# Mutating a minibinder against a DUF4325 protein

The target is a DUF4325 domain-containing protein from Nitrospinaceae.

Target sequence: MEIKLKEDIGTRCIALDDGIRLYEKILPELKTKQPVYMDFTGVEAVFSPFLMGCVGRLLDHFEKEFLMEHLMLRNIQPEHLKTVNEFIDRAEQRLTEKTDLESMKEFFEEDELGDI

Its binding site combines helices and loops. The nonpolar residues I14, L16, F47, P49 and M52 share this surface with S48 and with charged residues such as R12, D17, R90 and R94.

The starting design is a helical minibinder of 94 residues: SSKLKKKVYEEILEIIKKLYREYKAGELKDLSVGEVRFWLMEFFEKAAKPMDPDYESNYKGPAEELKKILEKKKTKKKAIKAAIKFAKEKVKNA

In silico complex, binder last:
Amino acid sequence: MEIKLKEDIGTRCIALDDGIRLYEKILPELKTKQPVYMDFTGVEAVFSPFLMGCVGRLLDHFEKEFLMEHLMLRNIQPEHLKTVNEFIDRAEQRLTEKTDLESMKEFFEEDELGDI
Amino acid sequence: SSKLKKKVYEEILEIIKKLYREYKAGELKDLSVGEVRFWLMEFFEKAAKPMDPDYESNYKGPAEELKKILEKKKTKKKAIKAAIKFAKEKVKNA
């Protein structure tokens, strides 16, 4: 399977929901051990929320090594590849932070800014 | 320049506003506040560096200022709202 990110997402791969849309396409292919080729031609930005929606969710199903063998990043700028590699390196850190109580604190009131 | 700084902070603000919409939609419920703080700092660096070659002199100080603010925010909602307020202030003062 080949995915042209500019056509499917656009030039800026920033948003969590865009990452999730891509994950939904990739997951079935990887479950049948089929390679997926991600073409980054024309992509100008790659941010962590996008990667969390896509790669982060794939890491819930597959080992890092399996993803490195089956998820091929083509035509990716060095700066963007660095972001992807840094994201993957932080995967263990993300797991330790999930035990944090901050999600429970979201039920407590705080002063509103009033301008969102 | 002052005009360029305003444009950079406007871009950062729009990215953070989209993150807040994702938060309100429940899409961030499984993420720690630590992850959200990291994303907010990433928006600063990754939006500003390509737009302004003087990143170190123009945004490193403000980035450290934001980092200290976010360290005191214990929830995802508080962190995102603080980042929005910060970016709006920088747009206004640019």

All structures and effects on binding here are computed by a model, with nothing measured. Each round mutates the incumbent, the best design so far, and compares the variant with it.

## Round 1: K46H and K76Y

With K46H and K76Y, predicted affinity is much lower. Binder K46, in helix 2, rests against target F47 and hydrogen bonds to target T83, while binder K76, in helix 4, meets target E106. The variant cannot be placed reliably. Histidine may lack lysine's reach, but either mutation could be responsible, and both are dropped.

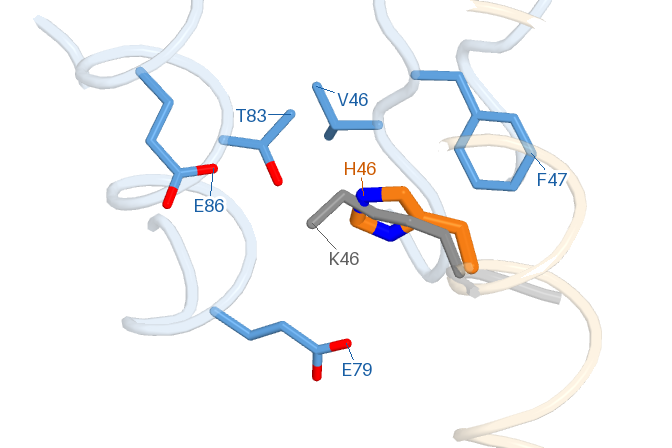
K46H laid onto the incumbent's pose near target F47 and T83, with the old side chain gray, the new one orange and target residues blue. Each close-up shows one of several predicted models, with close polar atoms joined by dashes; the text follows the consensus of the predictions, so the two can differ.

## Round 2: E35Y

E35Y underperforms in silico and is not kept. In binder helix 2, E35 forms a salt bridge with target R90 and lies against target R94. Tyrosine leaves the binding arrangement uncertain, plausibly because a neutral ring cannot complement these arginines as a carboxylate does.

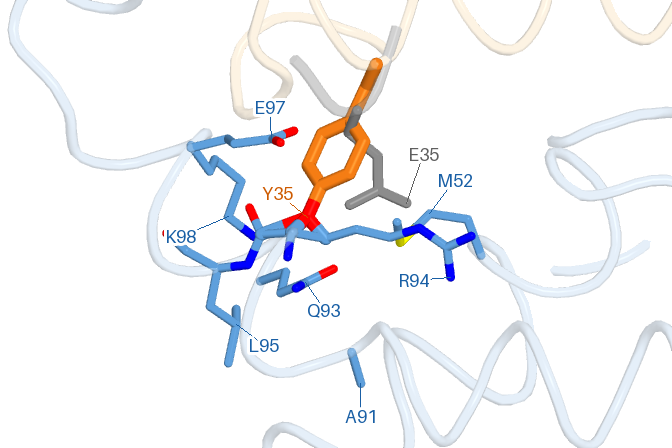
E35Y near target M52, R94 and K98.

## Round 3: E35A and K78H

The pair E35A and K78H comes out far behind, with no dependable pose. Alanine removes the binder's acidic partner for target R90, whereas K78, in binder helix 4, has no consistent target contact to lose. Position 35 is the likelier cause, though this round cannot separate the two.

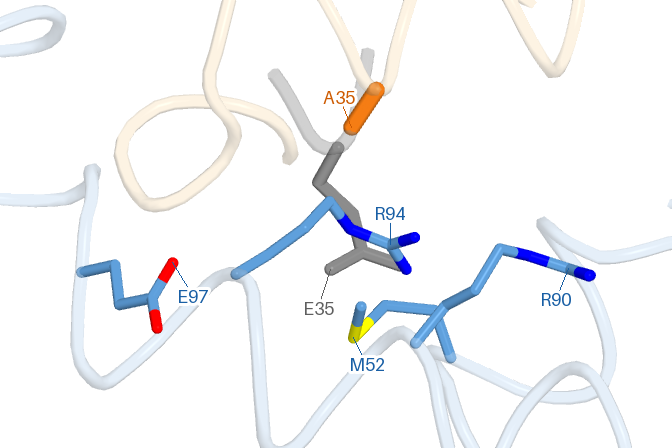
E35A with target M52, R90 and R94.

## Round 4: Y23H and S32T

Y23H with S32T is less likely to bind, by the model. Y23, in binder helix 1, leans on target E106, and the binder's loop residue S32 has no lasting partner on the target. The new complex is too uncertain for its contacts to explain the decline.

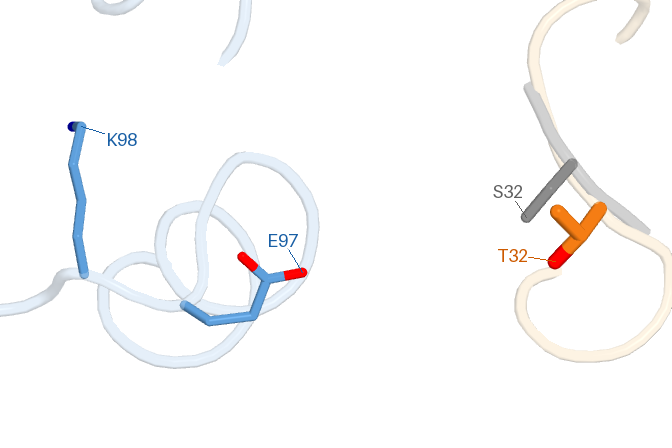
S32T near target E97 and K98.

## Round 5: W39D

W39D is predicted to be very harmful, so the starting design remains the incumbent. From binder helix 2, W39 covers target S48, P49 and M52. With aspartate, the model cannot settle on a placement. A small, charged side chain probably gives up nonpolar packing and is costly to withdraw from water.

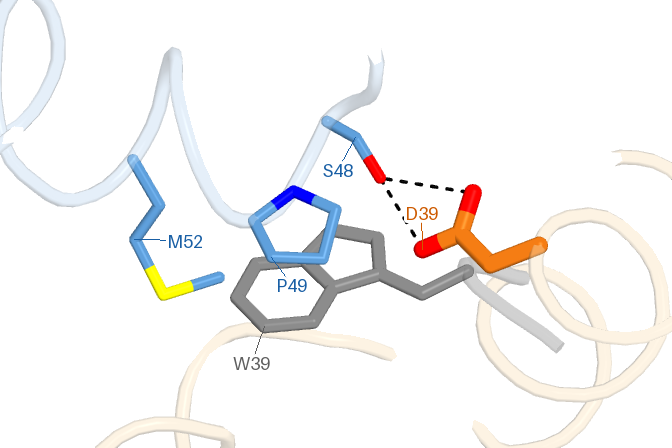
W39D with target S48, P49 and M52.

## Round 6: Y23M and D30G

Together, Y23M and D30G outperform the incumbent in silico by a wide margin, and both are carried forward. In the binder, M23 lacks the tyrosine's contact with target E106. Loop position 30, previously without a regular partner, now grazes target K98. The pose shifts, and binder K81 gains contact with target I116.

Glycine permits backbone angles that other residues disfavor, so it may let the loop settle differently. That is an inference, since the mutations arrive together.

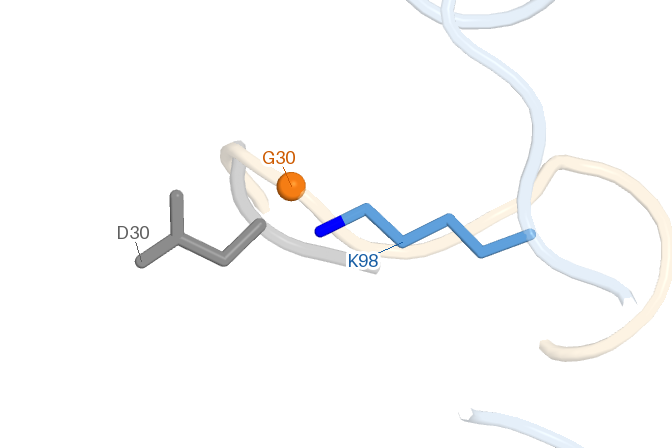
D30G beside target K98.

## Round 7: M23Y and E27L

Predicted affinity is higher with M23Y and E27L, and this variant becomes the incumbent. Neither methionine nor the restored tyrosine at binder position 23 holds a steady target contact. In the binder loop, E27 only brushes target L16 and D17; leucine does likewise and also reaches target I20. Binder E22 now lies against target D17, while binder K81 leaves target I116.

Leucine may ease charge repulsion with target D17 and suit the nonpolar neighbors, although its effect is not isolated. Evidently M23 is not required to stay ahead of the start.

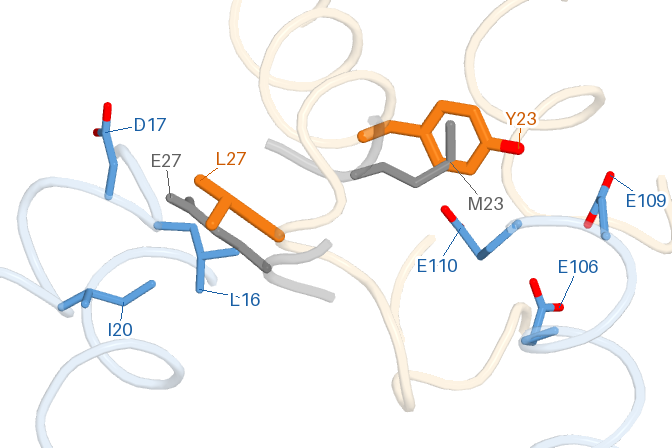
E27L and M23Y with target L16, D17, I20 and E106.

## Round 8: E42N and T75R

The variant carrying E42N and T75R is far less likely to bind, by the model. E42, in binder helix 2, sits against target F47 and S48 and hydrogen bonds to the serine's backbone and side chain. Binder loop residue T75 has no persistent contact in the incumbent. No trustworthy pose emerges, perhaps because the shorter, neutral asparagine cannot reproduce those hydrogen bonds.

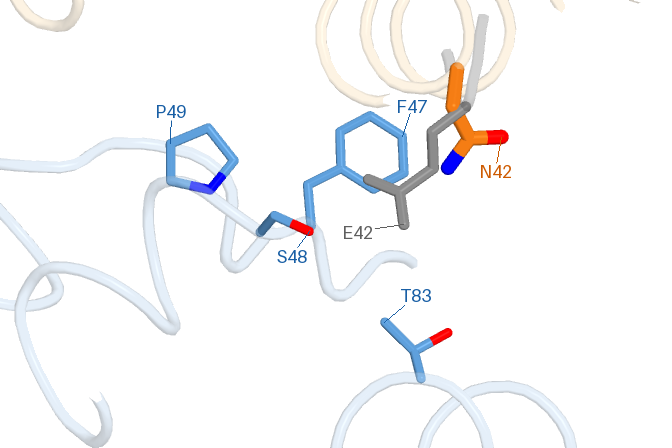
E42N near target F47, S48, P49 and T83.

## Round 9: G30M and V33T

G30M and V33T underperform severely in silico. In the incumbent, binder G30 makes a backbone hydrogen bond to target K98, and V33, in binder helix 2, has no stable target contact. The variant's placement is unreliable. Methionine might restrict the loop, or threonine might unsettle the helix.

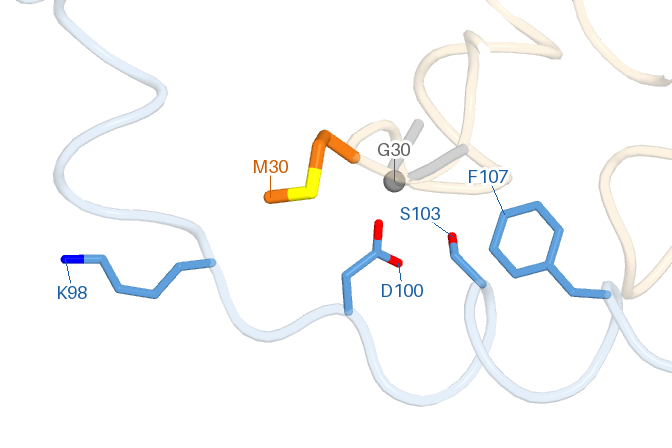
G30M near target K98, D100, S103 and F107.

## Round 10: E35T and W39F

Combining E35T with W39F lowers predicted affinity. In the incumbent, binder E35 touches target M52, and its salt bridge is now with target R94; threonine scarcely reaches either. Binder F39 keeps the tryptophan's contacts with target S48, P49 and M52, and binder F38 gains one with target S48. The lost salt bridge is a reasonable suspect, though the smaller ring may contribute.

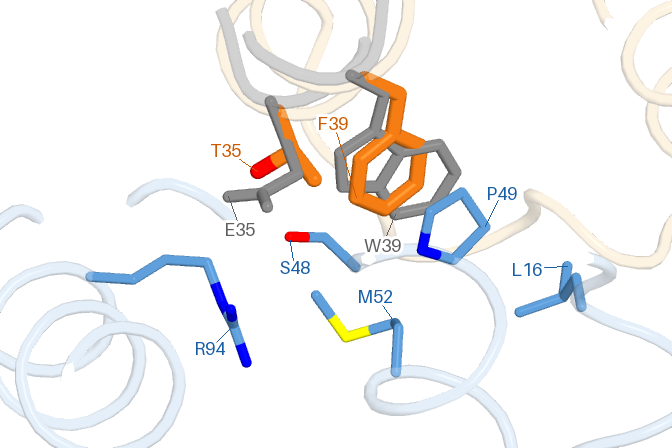
W39F and E35T with target S48, P49, M52 and R94.

## Round 11: W39M and A47I

W39M with A47I comes out far behind in the prediction. Binder M39 retains target S48 and P49 but loses target M52, as does binder E35. In binder helix 2, I47 presses against target F47, which alanine only skims, and binder L27 settles onto target L16. These gains apparently fail to offset the lost coverage of target M52.

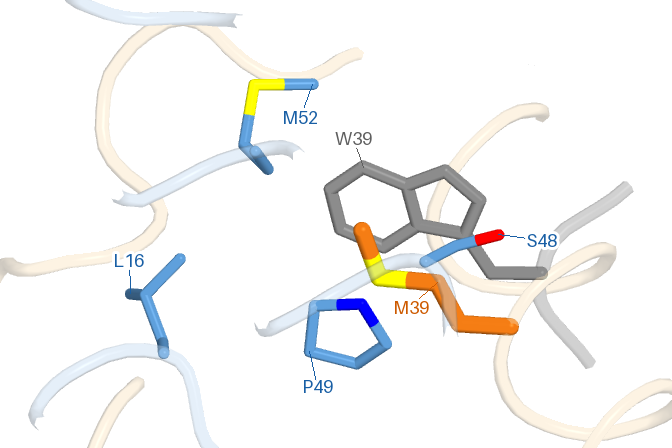
W39M with target L16, S48, P49 and M52.

## Round 12: E11K and E35Q

E11K and E35Q are predicted to be strongly harmful together. E11, in binder helix 1, forms a salt bridge with target R12, as binder E35 does with target R94. Lysine reverses the first charge and glutamine neutralizes the second. The resulting pose is uncertain, and either loss of charge pairing could account for the outcome.

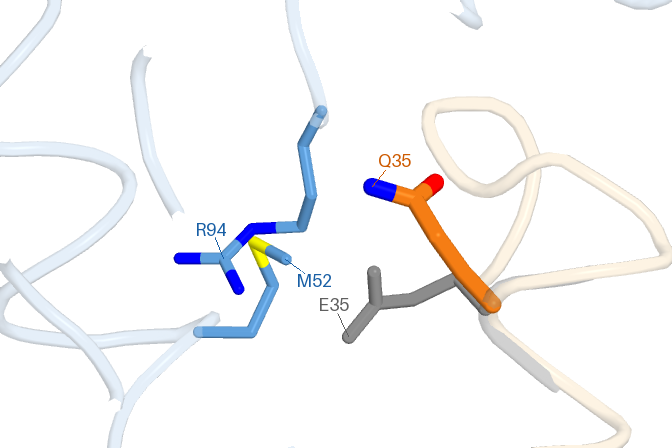
E35Q laid onto the incumbent's pose near target M52 and R94.

## Round 13: W39Y and E42W

Predicted affinity falls steeply with W39Y and E42W, and the model finds no convincing arrangement. Both original binder residues meet target S48, with W39 also covering target P49 and M52. Tryptophan at position 42 cannot accept hydrogen bonds as glutamate does and may crowd the site. The tyrosine's share is unknown.

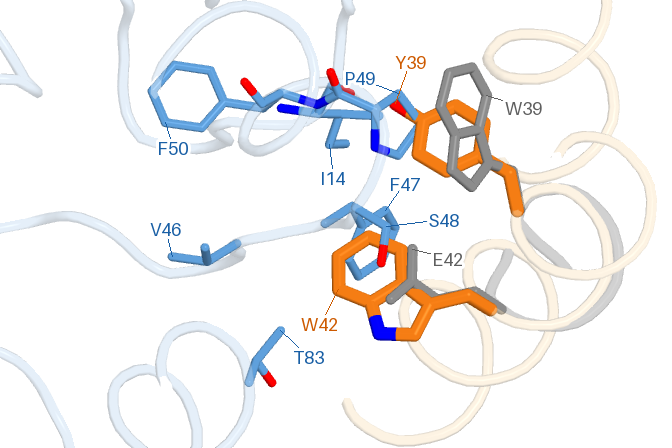
E42W and W39Y laid onto the incumbent's pose near target F47, S48 and P49.

## Round 14: P50L

P50L comes out behind in the prediction, leaving the round 7 design in place. P50, in binder helix 2, has no sustained target contact. Leucine reaches target R12, but binder E22 loses its packing against target D17. Replacing proline may alter the local backbone; the contacts alone do not settle the cause.

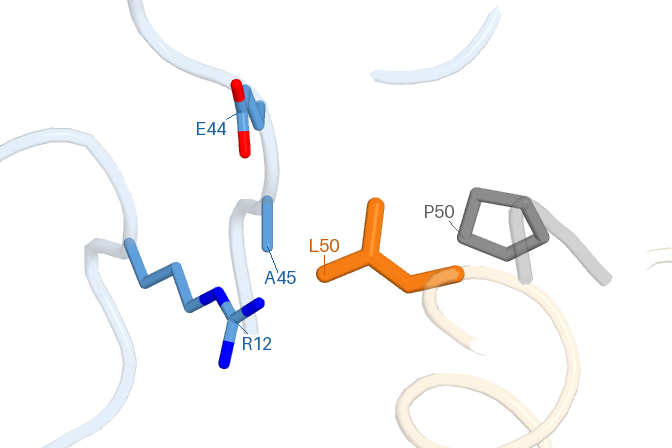
P50L near target R12, E44 and A45.

## Round 15: A47Y

A47Y is predicted to be helpful and joins the incumbent. Where binder A47 only grazes target F47, tyrosine lies against target R12, I14 and F47 and hydrogen bonds to the arginine. The pose shifts: binder F38 meets target S48, binder F43 meets target I14, and binder K49 forms a salt bridge with target E79.

A ring with a polar tip seems well suited to this mixed surface. Isoleucine in round 11 also reaches target F47, but its pairing with W39M prevents a clean comparison.

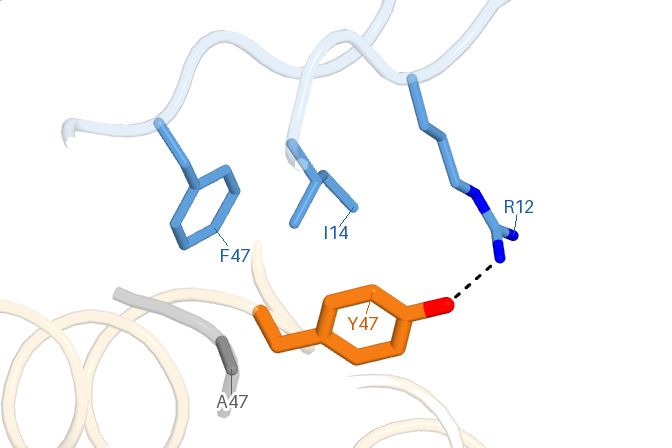
A47Y with target R12, I14 and F47.

## Round 16: F43N

F43N greatly underperforms in silico and is discarded. From binder helix 2, F43 nestles against target I14, F47 and P49. With asparagine, the complex cannot be modelled with confidence, probably because a small polar amide fills this hydrophobic patch poorly.

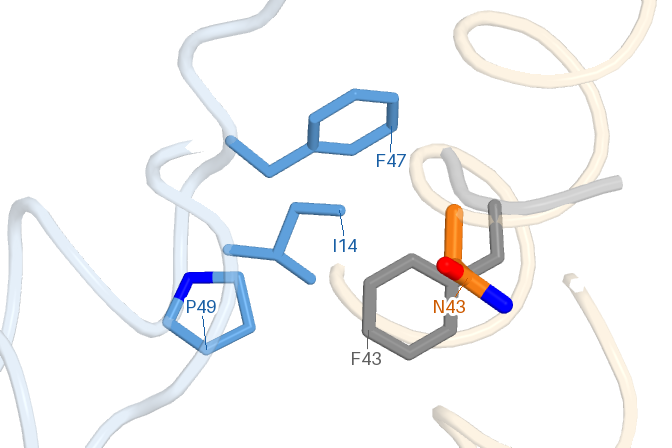
F43N laid onto the incumbent's pose near target I14, F47 and P49.

## The resulting design

The best design in the series carries E27L, D30G and A47Y, and its predicted affinity is far higher than the start's.

Final sequence: SSKLKKKVYEEILEIIKKLYREYKAGLLKGLSVGEVRFWLMEFFEKYAKPMDPDYESNYKGPAEELKKILEKKKTKKKAIKAAIKFAKEKVKNA

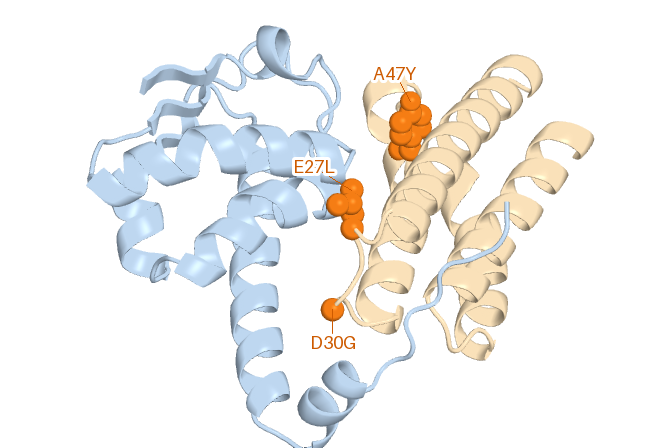
The whole final complex, with the target pale blue, the binder pale orange and side chains that differ from the start as orange spheres.

## What this target wants from a binder

The predictions favor an aromatic face on binder helix 2. Binder W39 covers target S48, P49 and M52, binder F43 covers target I14, F47 and P49, and binder Y47 extends the patch to target R12. Each position is supported by a mutation tested alone.

Around that face, the predictions favor glutamates with specific partners: binder E35 with target R94, binder E42 with target S48, and binder E11 with target R12. The evidence is firmest for E35, since the others change only in pairs. Binder lysines K18 and K49 pair with target D17 and E79, respectively, though neither is tested. In the binder loop, the leading designs have a nonpolar leucine at 27 and a flexible glycine at 30, each introduced alongside another mutation.

The model argues against small polar or charged residues at binder positions 39 and 43, and against giving up those glutamates. Added contacts deserve caution too, since variants that gain packing in one place while losing it in another can have lower predicted affinity.